A binder for the Hpt domain protein from Treponema faced a mixed chemical problem. The site, built mostly from helices, combined greasy leucines and side-chain-free glycines with polar and charged groups. Covering such a surface displaces water, which is favorable over hydrocarbon but costly wherever a polar group is left without a partner.

Target sequence: MPRSILNTVSGLDMLSGDTELYETLVDSFFAENVNDKAHFASLAENATQDKGFVSFVHKTKGSAGQIGCEALYDAALALESVLRGKEAGNEAALTRVFFKIYDETFSALRQYRKRI

Starting minibinder, 76 residues: SLIQEIKEAQYLSRIRRLVAGIQAGDDPDKLFAIIDKIMSDIENDPDVSDPFVASQGFFLKVLKIFVKRKKAEAEQ

Backbone model:
């Protein structure tokens, strides 16, 4: 079953339906990540050589899980597992998927904010 | 594991109660203390999963930002 780019129902459920708090969560996600995401995305596959990348992926995993960004959470989890040596895998391919899903996630979140 | 499931459920219950307190307009200083306590407990608990620590750590930071904003708005 494909995981959603953005599941606002799941994200709002944890907040007892408080849309103002959810909007704060979304705004904080952008504020915390926009510059770092741009930086690491500009490095593309070379991002895996930067010591800060694992921390960025881990932070993204936590943020995505809370907001309801299911696909981004899954991509971050898979990538982090390989970067930390917990699982075998193709770092470059997982990094490309991670950035692609991140772009899609930002687009979905921008659409959500425009409608509110 | 069963221990992890129980612990994470207990933290989620505490966090839902915290959210309710924020929505009820509880004293911001009490809310900050509760947020910091839950954050510290999760960060130091070996029985919770790494994904749980990451997701709830982010969420608790956002709750703190929200409470600070609401406090500042009330003082205007």

Every structure and effect described here was computed, and none was confirmed by experiment. The starting binder met the target mainly through its third helix, with some help from its first. Each variant was built on the best design so far, called the template, and compared with it.

One would expect the F59L variant to bind the target far more tightly than the starting design. In binder helix 3, phenylalanine had rested against target L15 and Q66, whereas leucine touched only Q66. Nearby, binder A54 reached target H58, and the hydrogen bond to target Q66 passed from binder Q56 to the backbone of binder S55. The smaller side chain may have let the helix seat better. F59L entered the template.

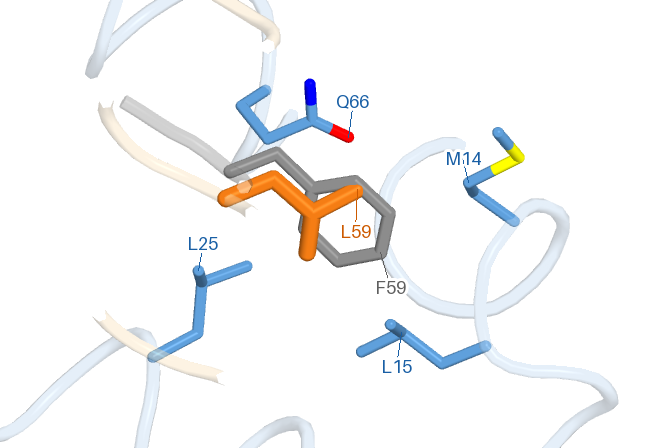
F59L is shown with the old side chain in gray, the new one in orange, and target M14, L15, L25 and Q66 in blue. Throughout, dashed lines are the polar contacts of just the one model drawn; the text follows the consensus of the predictions, so the two can differ.

Checked in silico, S55Q looked like an upgrade. Serine, one turn earlier in helix 3, had touched target G62. Glutamine covered both G62 and G65, although the backbone bond to target Q66 and the contact of binder A54 with target H58 dropped away. Glycines leave a helix surface exposed, and the longer side chain probably made use of that room. The replacement was kept.

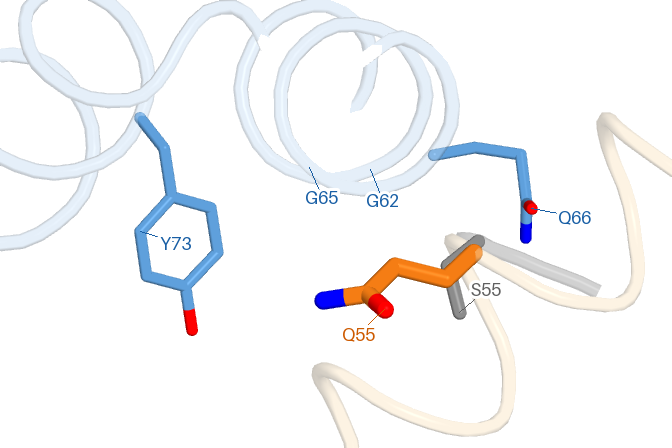
S55Q is shown beside target G62, G65, Q66 and Y73.

Applied to the template, V62I was predicted to disfavor binding strongly. Valine in helix 3 had lain against target T24 and L25, and isoleucine reached S28 as well. Binder L59 gained target L25, but binder F58 lost target S28 and E32. One extra carbon may have crowded a tight spot, so the added contacts were a poor guide to fit. The template kept valine.

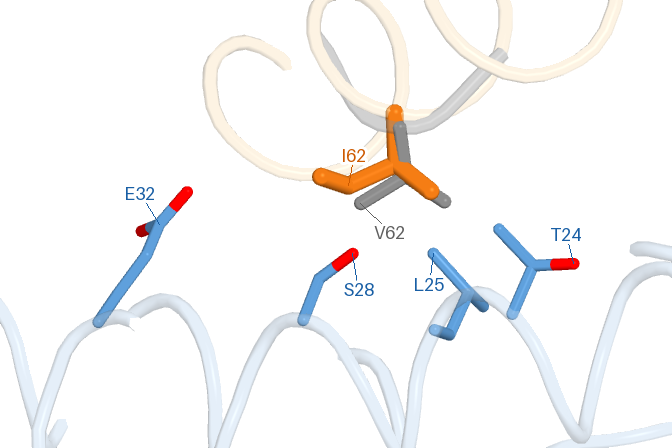
V62I is shown with target T24, L25, S28 and E32.

Per the model, binding moved sharply downward after F58E. The phenylalanine ring had projected from helix 3 into a pocket lined by target L25, S28, F29, E32, S63, Q66 and I67. With glutamate, the binder could not be placed reliably. Burying a carboxylate among nonpolar groups and beside an acid would plausibly be expensive, and F58 stayed.

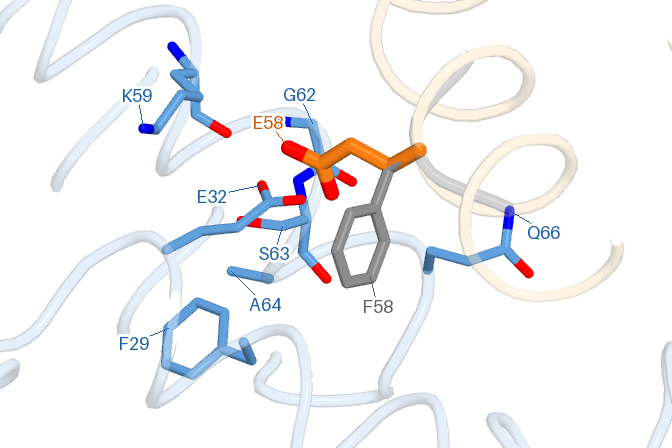
F58E is laid onto the template's pose, near target F29, E32, S63 and Q66.

The L59Q variant formed a modelled complex much less tight than the template's. Glutamine preserved leucine's contact with target Q66 and added a hydrogen bond to it, while binder Q23 lost its bond to the backbone of target L15. The new bond probably failed to repay the cost of stripping water from an amide. Leucine was retained.

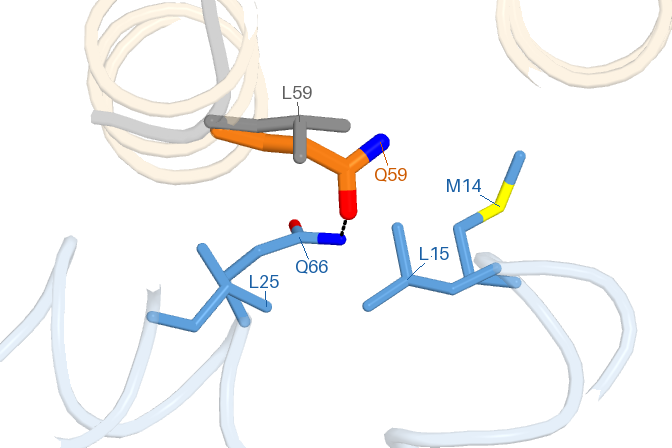
L59Q is shown among target M14, L15, L25 and Q66.

A variant combining F58V and L59Y would be expected to bind far more weakly than the template. Binder F58 had filled its pocket and L59 had leaned on target Q66, but no dependable arrangement emerged for their successors. Valine may have left a cavity and tyrosine may have been too bulky, though their effects could not be separated. Neither was kept.

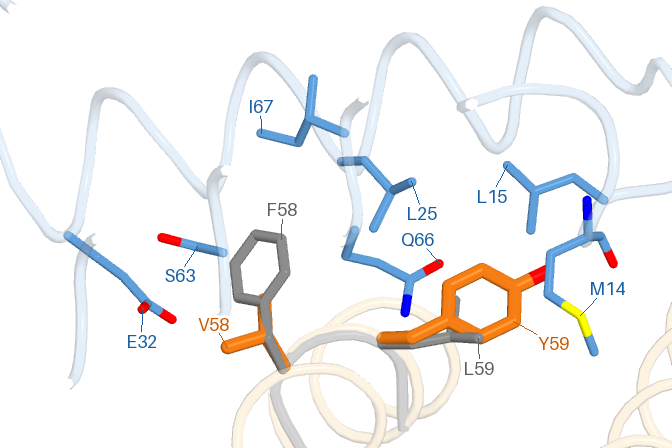
F58V and L59Y are laid onto the template's pose, with target L15, L25, E32, Q66 and I67 among the residues drawn.

In silico, F58A looked like a severe downgrade. Alanine reduced the pocket-filling side chain to a methyl group, and the binder's position became uncertain. Since no charge was introduced, the result suggested that losing the ring was damaging in itself. The template was unchanged.

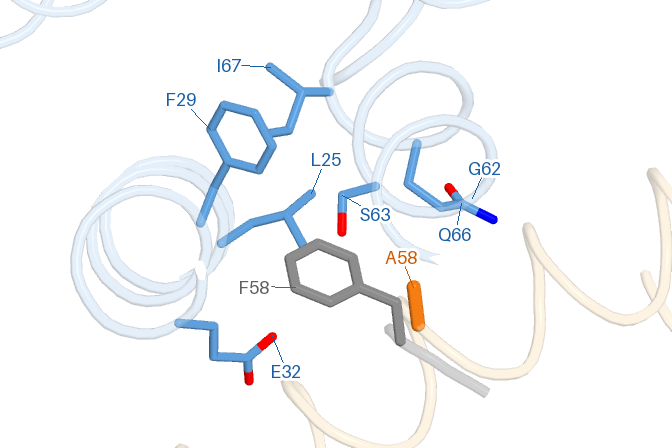
F58A is shown with target L25, F29, E32, G62, S63, Q66 and I67.

Introduced into the template, V62S favored binding in the prediction. Serine gave up valine's contact with target T24, stayed against L25 and formed a hydrogen bond to S28. Binder L59 also reached target L25, while binder K61 lost its salt bridge to target E32. A small hydroxyl-bearing side chain apparently suited this narrow space, where a polar partner lay within reach. V62S was carried forward.

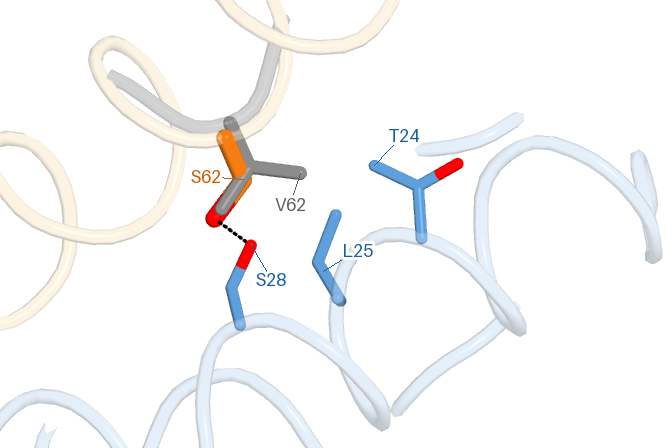
V62S is shown beside target T24, L25 and S28.

Computed binding fell steeply after the paired replacements F58V and F66H. Valine made no lasting contact in place of the ring. Farther along helix 3, F66 had covered target E20, L21 and T24, whereas histidine met L15, D18 and L21 and hydrogen-bonded to D18. The binder shifted, and its L12, I15 and R16 all left target M14. An emptied pocket could explain the movement, but histidine may have contributed. The pair was set aside.

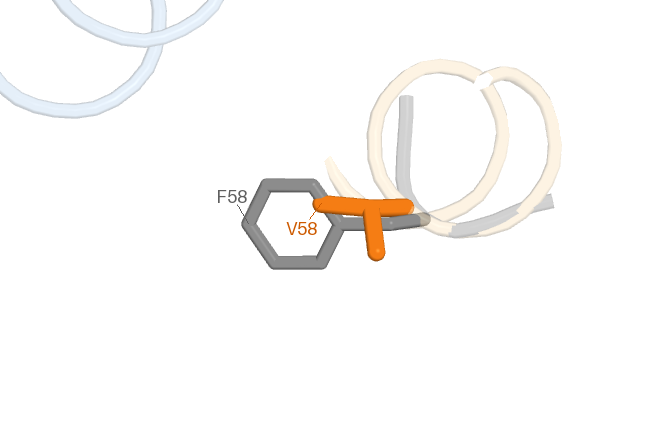
F58V is shown with the template laid onto the variant's pose and no target residues drawn.

With K7S and K61R together, the predicted complex was tighter than the template's. In helix 3, binder K61 had only grazed target E32, and arginine made a salt bridge with it. Binder position 7, in helix 1, had no stable target contact in either form. Arginine's broad, charged tip was therefore the likelier cause, although neither replacement was tested alone. Both joined the template.

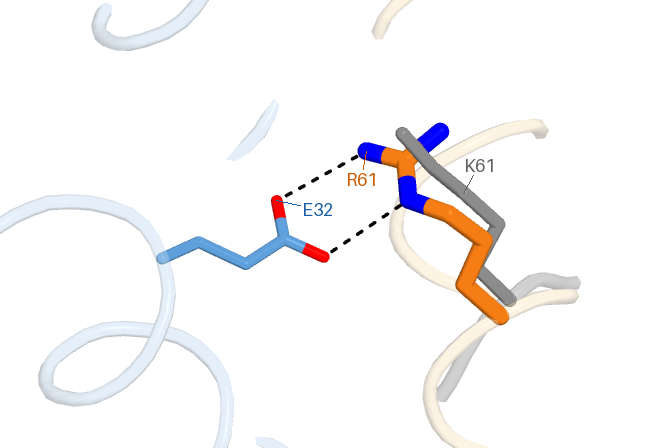
The binder replacement K61R is shown with target E32.

One would expect much weaker binding from the F58Q variant. The ring's extensive contacts again gave way to a complex with no trustworthy arrangement. Glutamine is neutral and fairly long, so the pocket seemed to need a broad nonpolar face as well as reach. Phenylalanine remained.

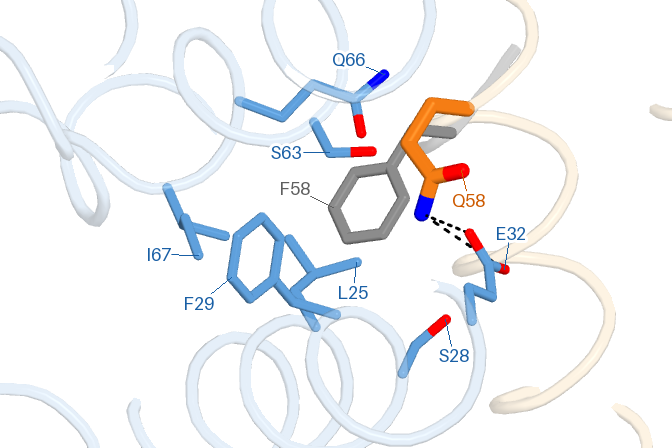
F58Q is shown amid target L25, S28, F29, E32, S63, Q66 and I67.

On computation, S62I appeared to be a major step down. Isoleucine touched target T24, L25 and S28, and binder L63 gained target L21, but serine's hydrogen bond to S28 disappeared. Isoleucine had now fared badly against both valine and serine, which pointed to excess bulk beyond the missing bond. Serine stayed.

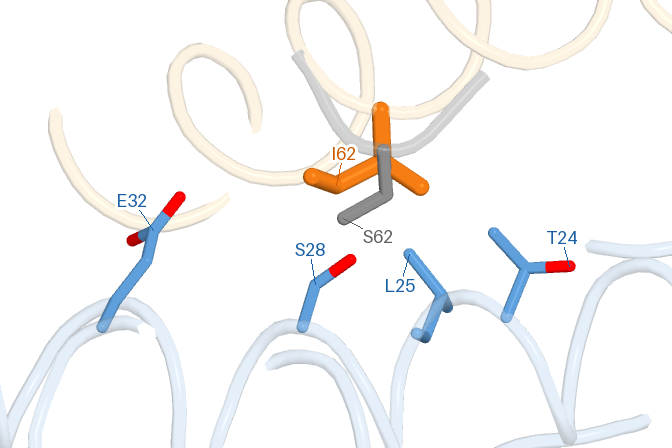
S62I is shown with target T24, L25, S28 and E32.

Applied to the template, P51D was predicted to favor binding. Near the start of helix 3, proline had simply rested against target K61, and aspartate formed a salt bridge with that lysine. The backbone of binder D50 gained a hydrogen bond to target H58, and binder Q55 settled against target Q66. These gains seemingly outweighed the new aspartate's closeness to the negative target E80. P51D was adopted.

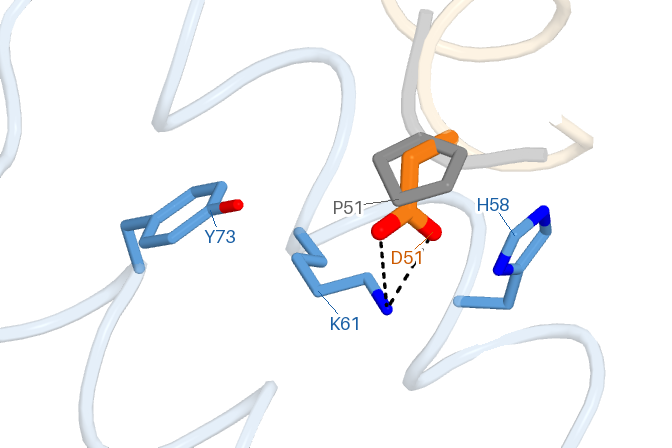
P51D is shown near target H58, K61 and Y73.

According to the model, binding dropped markedly after V19Y with K70Y. In helix 1, valine had touched target L15. Tyrosine spread over L15, D18 and L21 and hydrogen-bonded to D18 and the L15 backbone, but binder Q23 lost its bonds to those same partners. In helix 3, K70Y removed a salt bridge to target E20 and offered no steady contact in return. Merely trading hydrogen bonds while losing a charge pair might explain the drop, though the blame could not be divided. Neither replacement was kept.

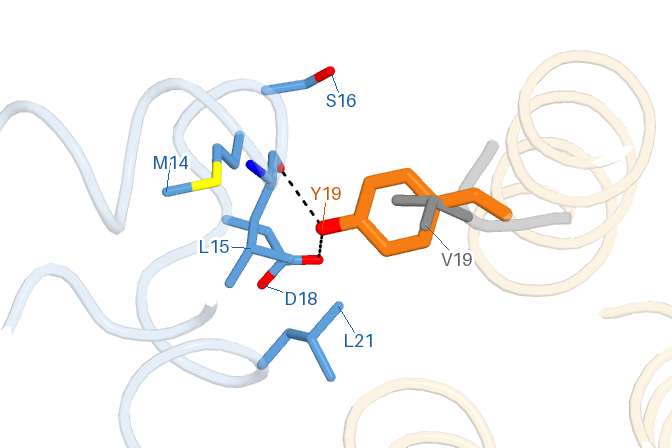
V19Y is shown with target M14, L15, S16, D18 and L21.

The modelled complex of the V19D variant was less tight than the template's. Aspartate lost valine's hold on target L15 and only brushed L21, and binder Q23 lost its bond to the L15 backbone. Elsewhere, binder L63 met target L21, while binder R69 paired with target D27 but approached the like-charged target R113. A compact nonpolar group seemed the better neighbor for the target's loop leucine, and valine remained.

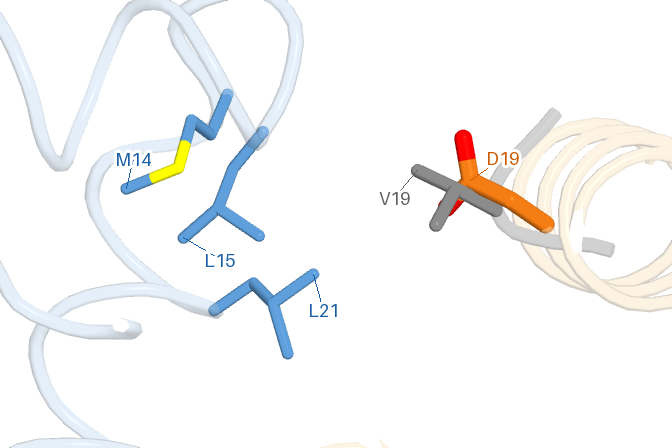
V19D is shown beside target M14, L15 and L21.

The Q55R variant would be expected to bind about as tightly as the template. Like glutamine, arginine lay across target G62 and G65 and bonded through its backbone to Q66. It added a hydrogen bond to the G65 backbone but no longer nestled against Q66, and binder D51 was no longer close to target E80. Either long side chain appeared able to cover the glycines. The template kept glutamine.

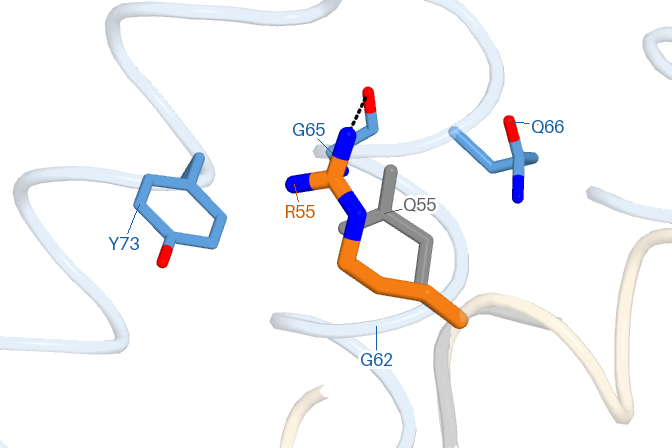
Q55R is shown with target G62, G65, Q66 and Y73.

Checked in silico, D47Y with Q55R looked like a wash. Binder position 47, in a loop, made no persistent target contact as either residue, and arginine repeated its contacts along the glycines. Binder Q56 gained a hydrogen bond to target Q66 while binder D50 lost its backbone bond to target H58, perhaps an even exchange. The pair was not carried forward.

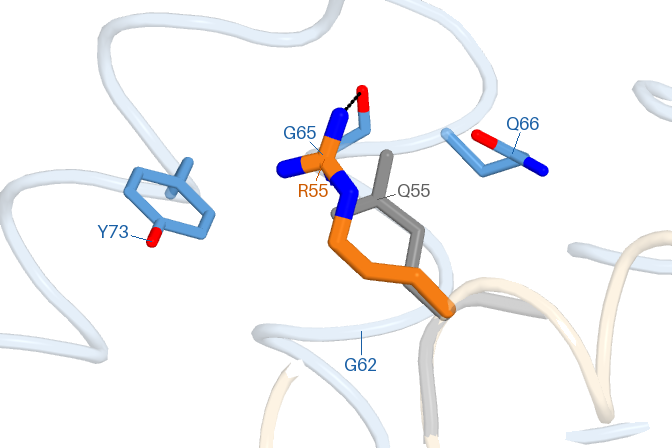
Q55R, from the paired variant, is shown near target G62, G65, Q66 and Y73.

Together, L59E and R61A heavily disfavored predicted binding. Glutamate hydrogen-bonded to target Q66 but surrendered leucine's packing against L25 and Q66, and alanine abolished the salt bridge to target E32. The backbone bonds from binder D50 and Q55 to target H58 and Q66 also vanished. A partly buried charge and a lost ion pair could each have hurt, and the template stood.

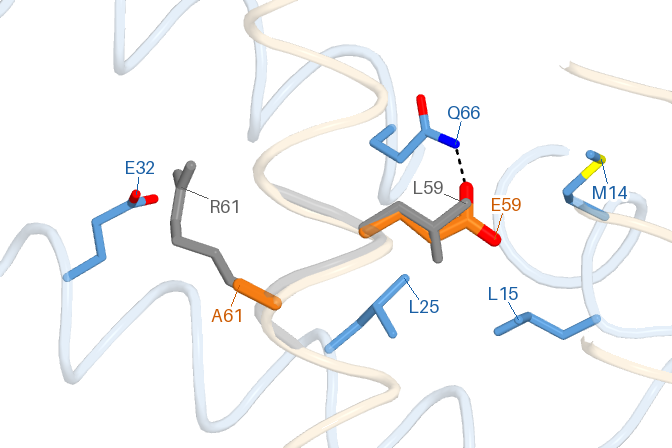
L59E and R61A are shown with target M14, L15, L25, E32 and Q66.

Per the model, binding moved neither clearly up nor down after D50H. At the start of helix 3, aspartate had bonded through its backbone to target H58, which histidine only skimmed. That bond at the edge of the site apparently mattered little, and aspartate was retained.

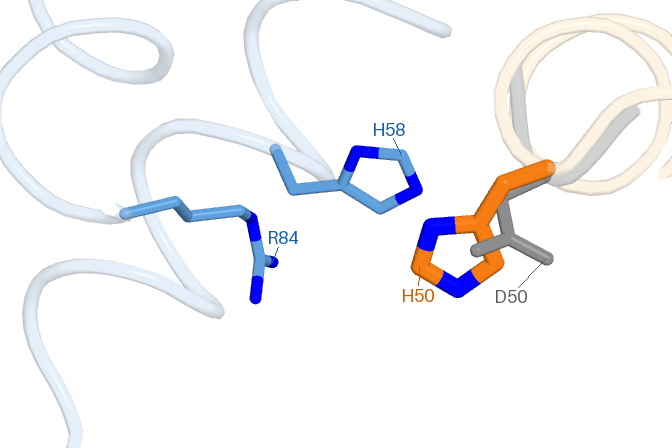
D50H is shown near target H58 and R84.

The best design overall carried K7S, P51D, S55Q, F59L, K61R and V62S. It had a confidently modelled interface and was predicted to bind far better than the starting design.

Final sequence: SLIQEISEAQYLSRIRRLVAGIQAGDDPDKLFAIIDKIMSDIENDPDVSDDFVAQQGFLLRSLKIFVKRKKAEAEQ

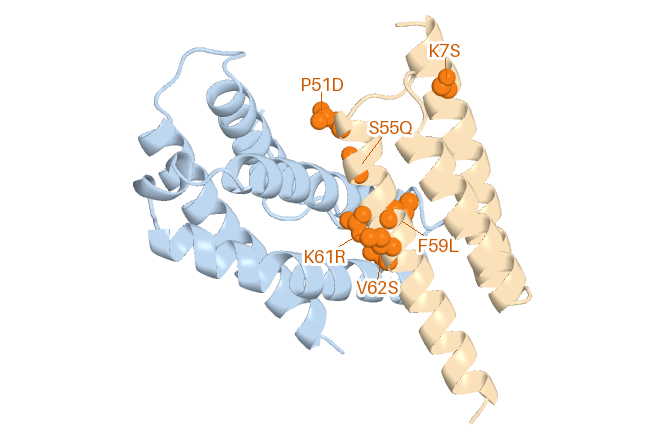
The whole final complex is shown with the target in pale blue, the binder in pale orange, and side chains that differ from the start as orange spheres.

For this target, the predictions favored an interface centered on binder helix 3, with the ring of F58 in the pocket around target L25, F29 and I67. Beside it, they preferred a medium-sized aliphatic leucine at binder position 59, a small serine at 62 to bond with target S28, and a long glutamine or arginine at 55 over the target's glycines. Around this core, the favored design paired binder D51 with target K61, binder R61 with target E32, and binder R69 and K70 with target E20, while binder F66 covered target L21 and T24. Helix 1 supplied a second patch, with binder L12, I15 and R16 on target M14, compact V19 on target L15, and Q23 bonded to the same loop.

The predictions argued against small or polar residues at binder position 58, an aromatic or polar one at 59, extra bulk at 62 and an acid at 19. Added contacts did not reliably help when the side chain making them was too large or too polar for its surroundings.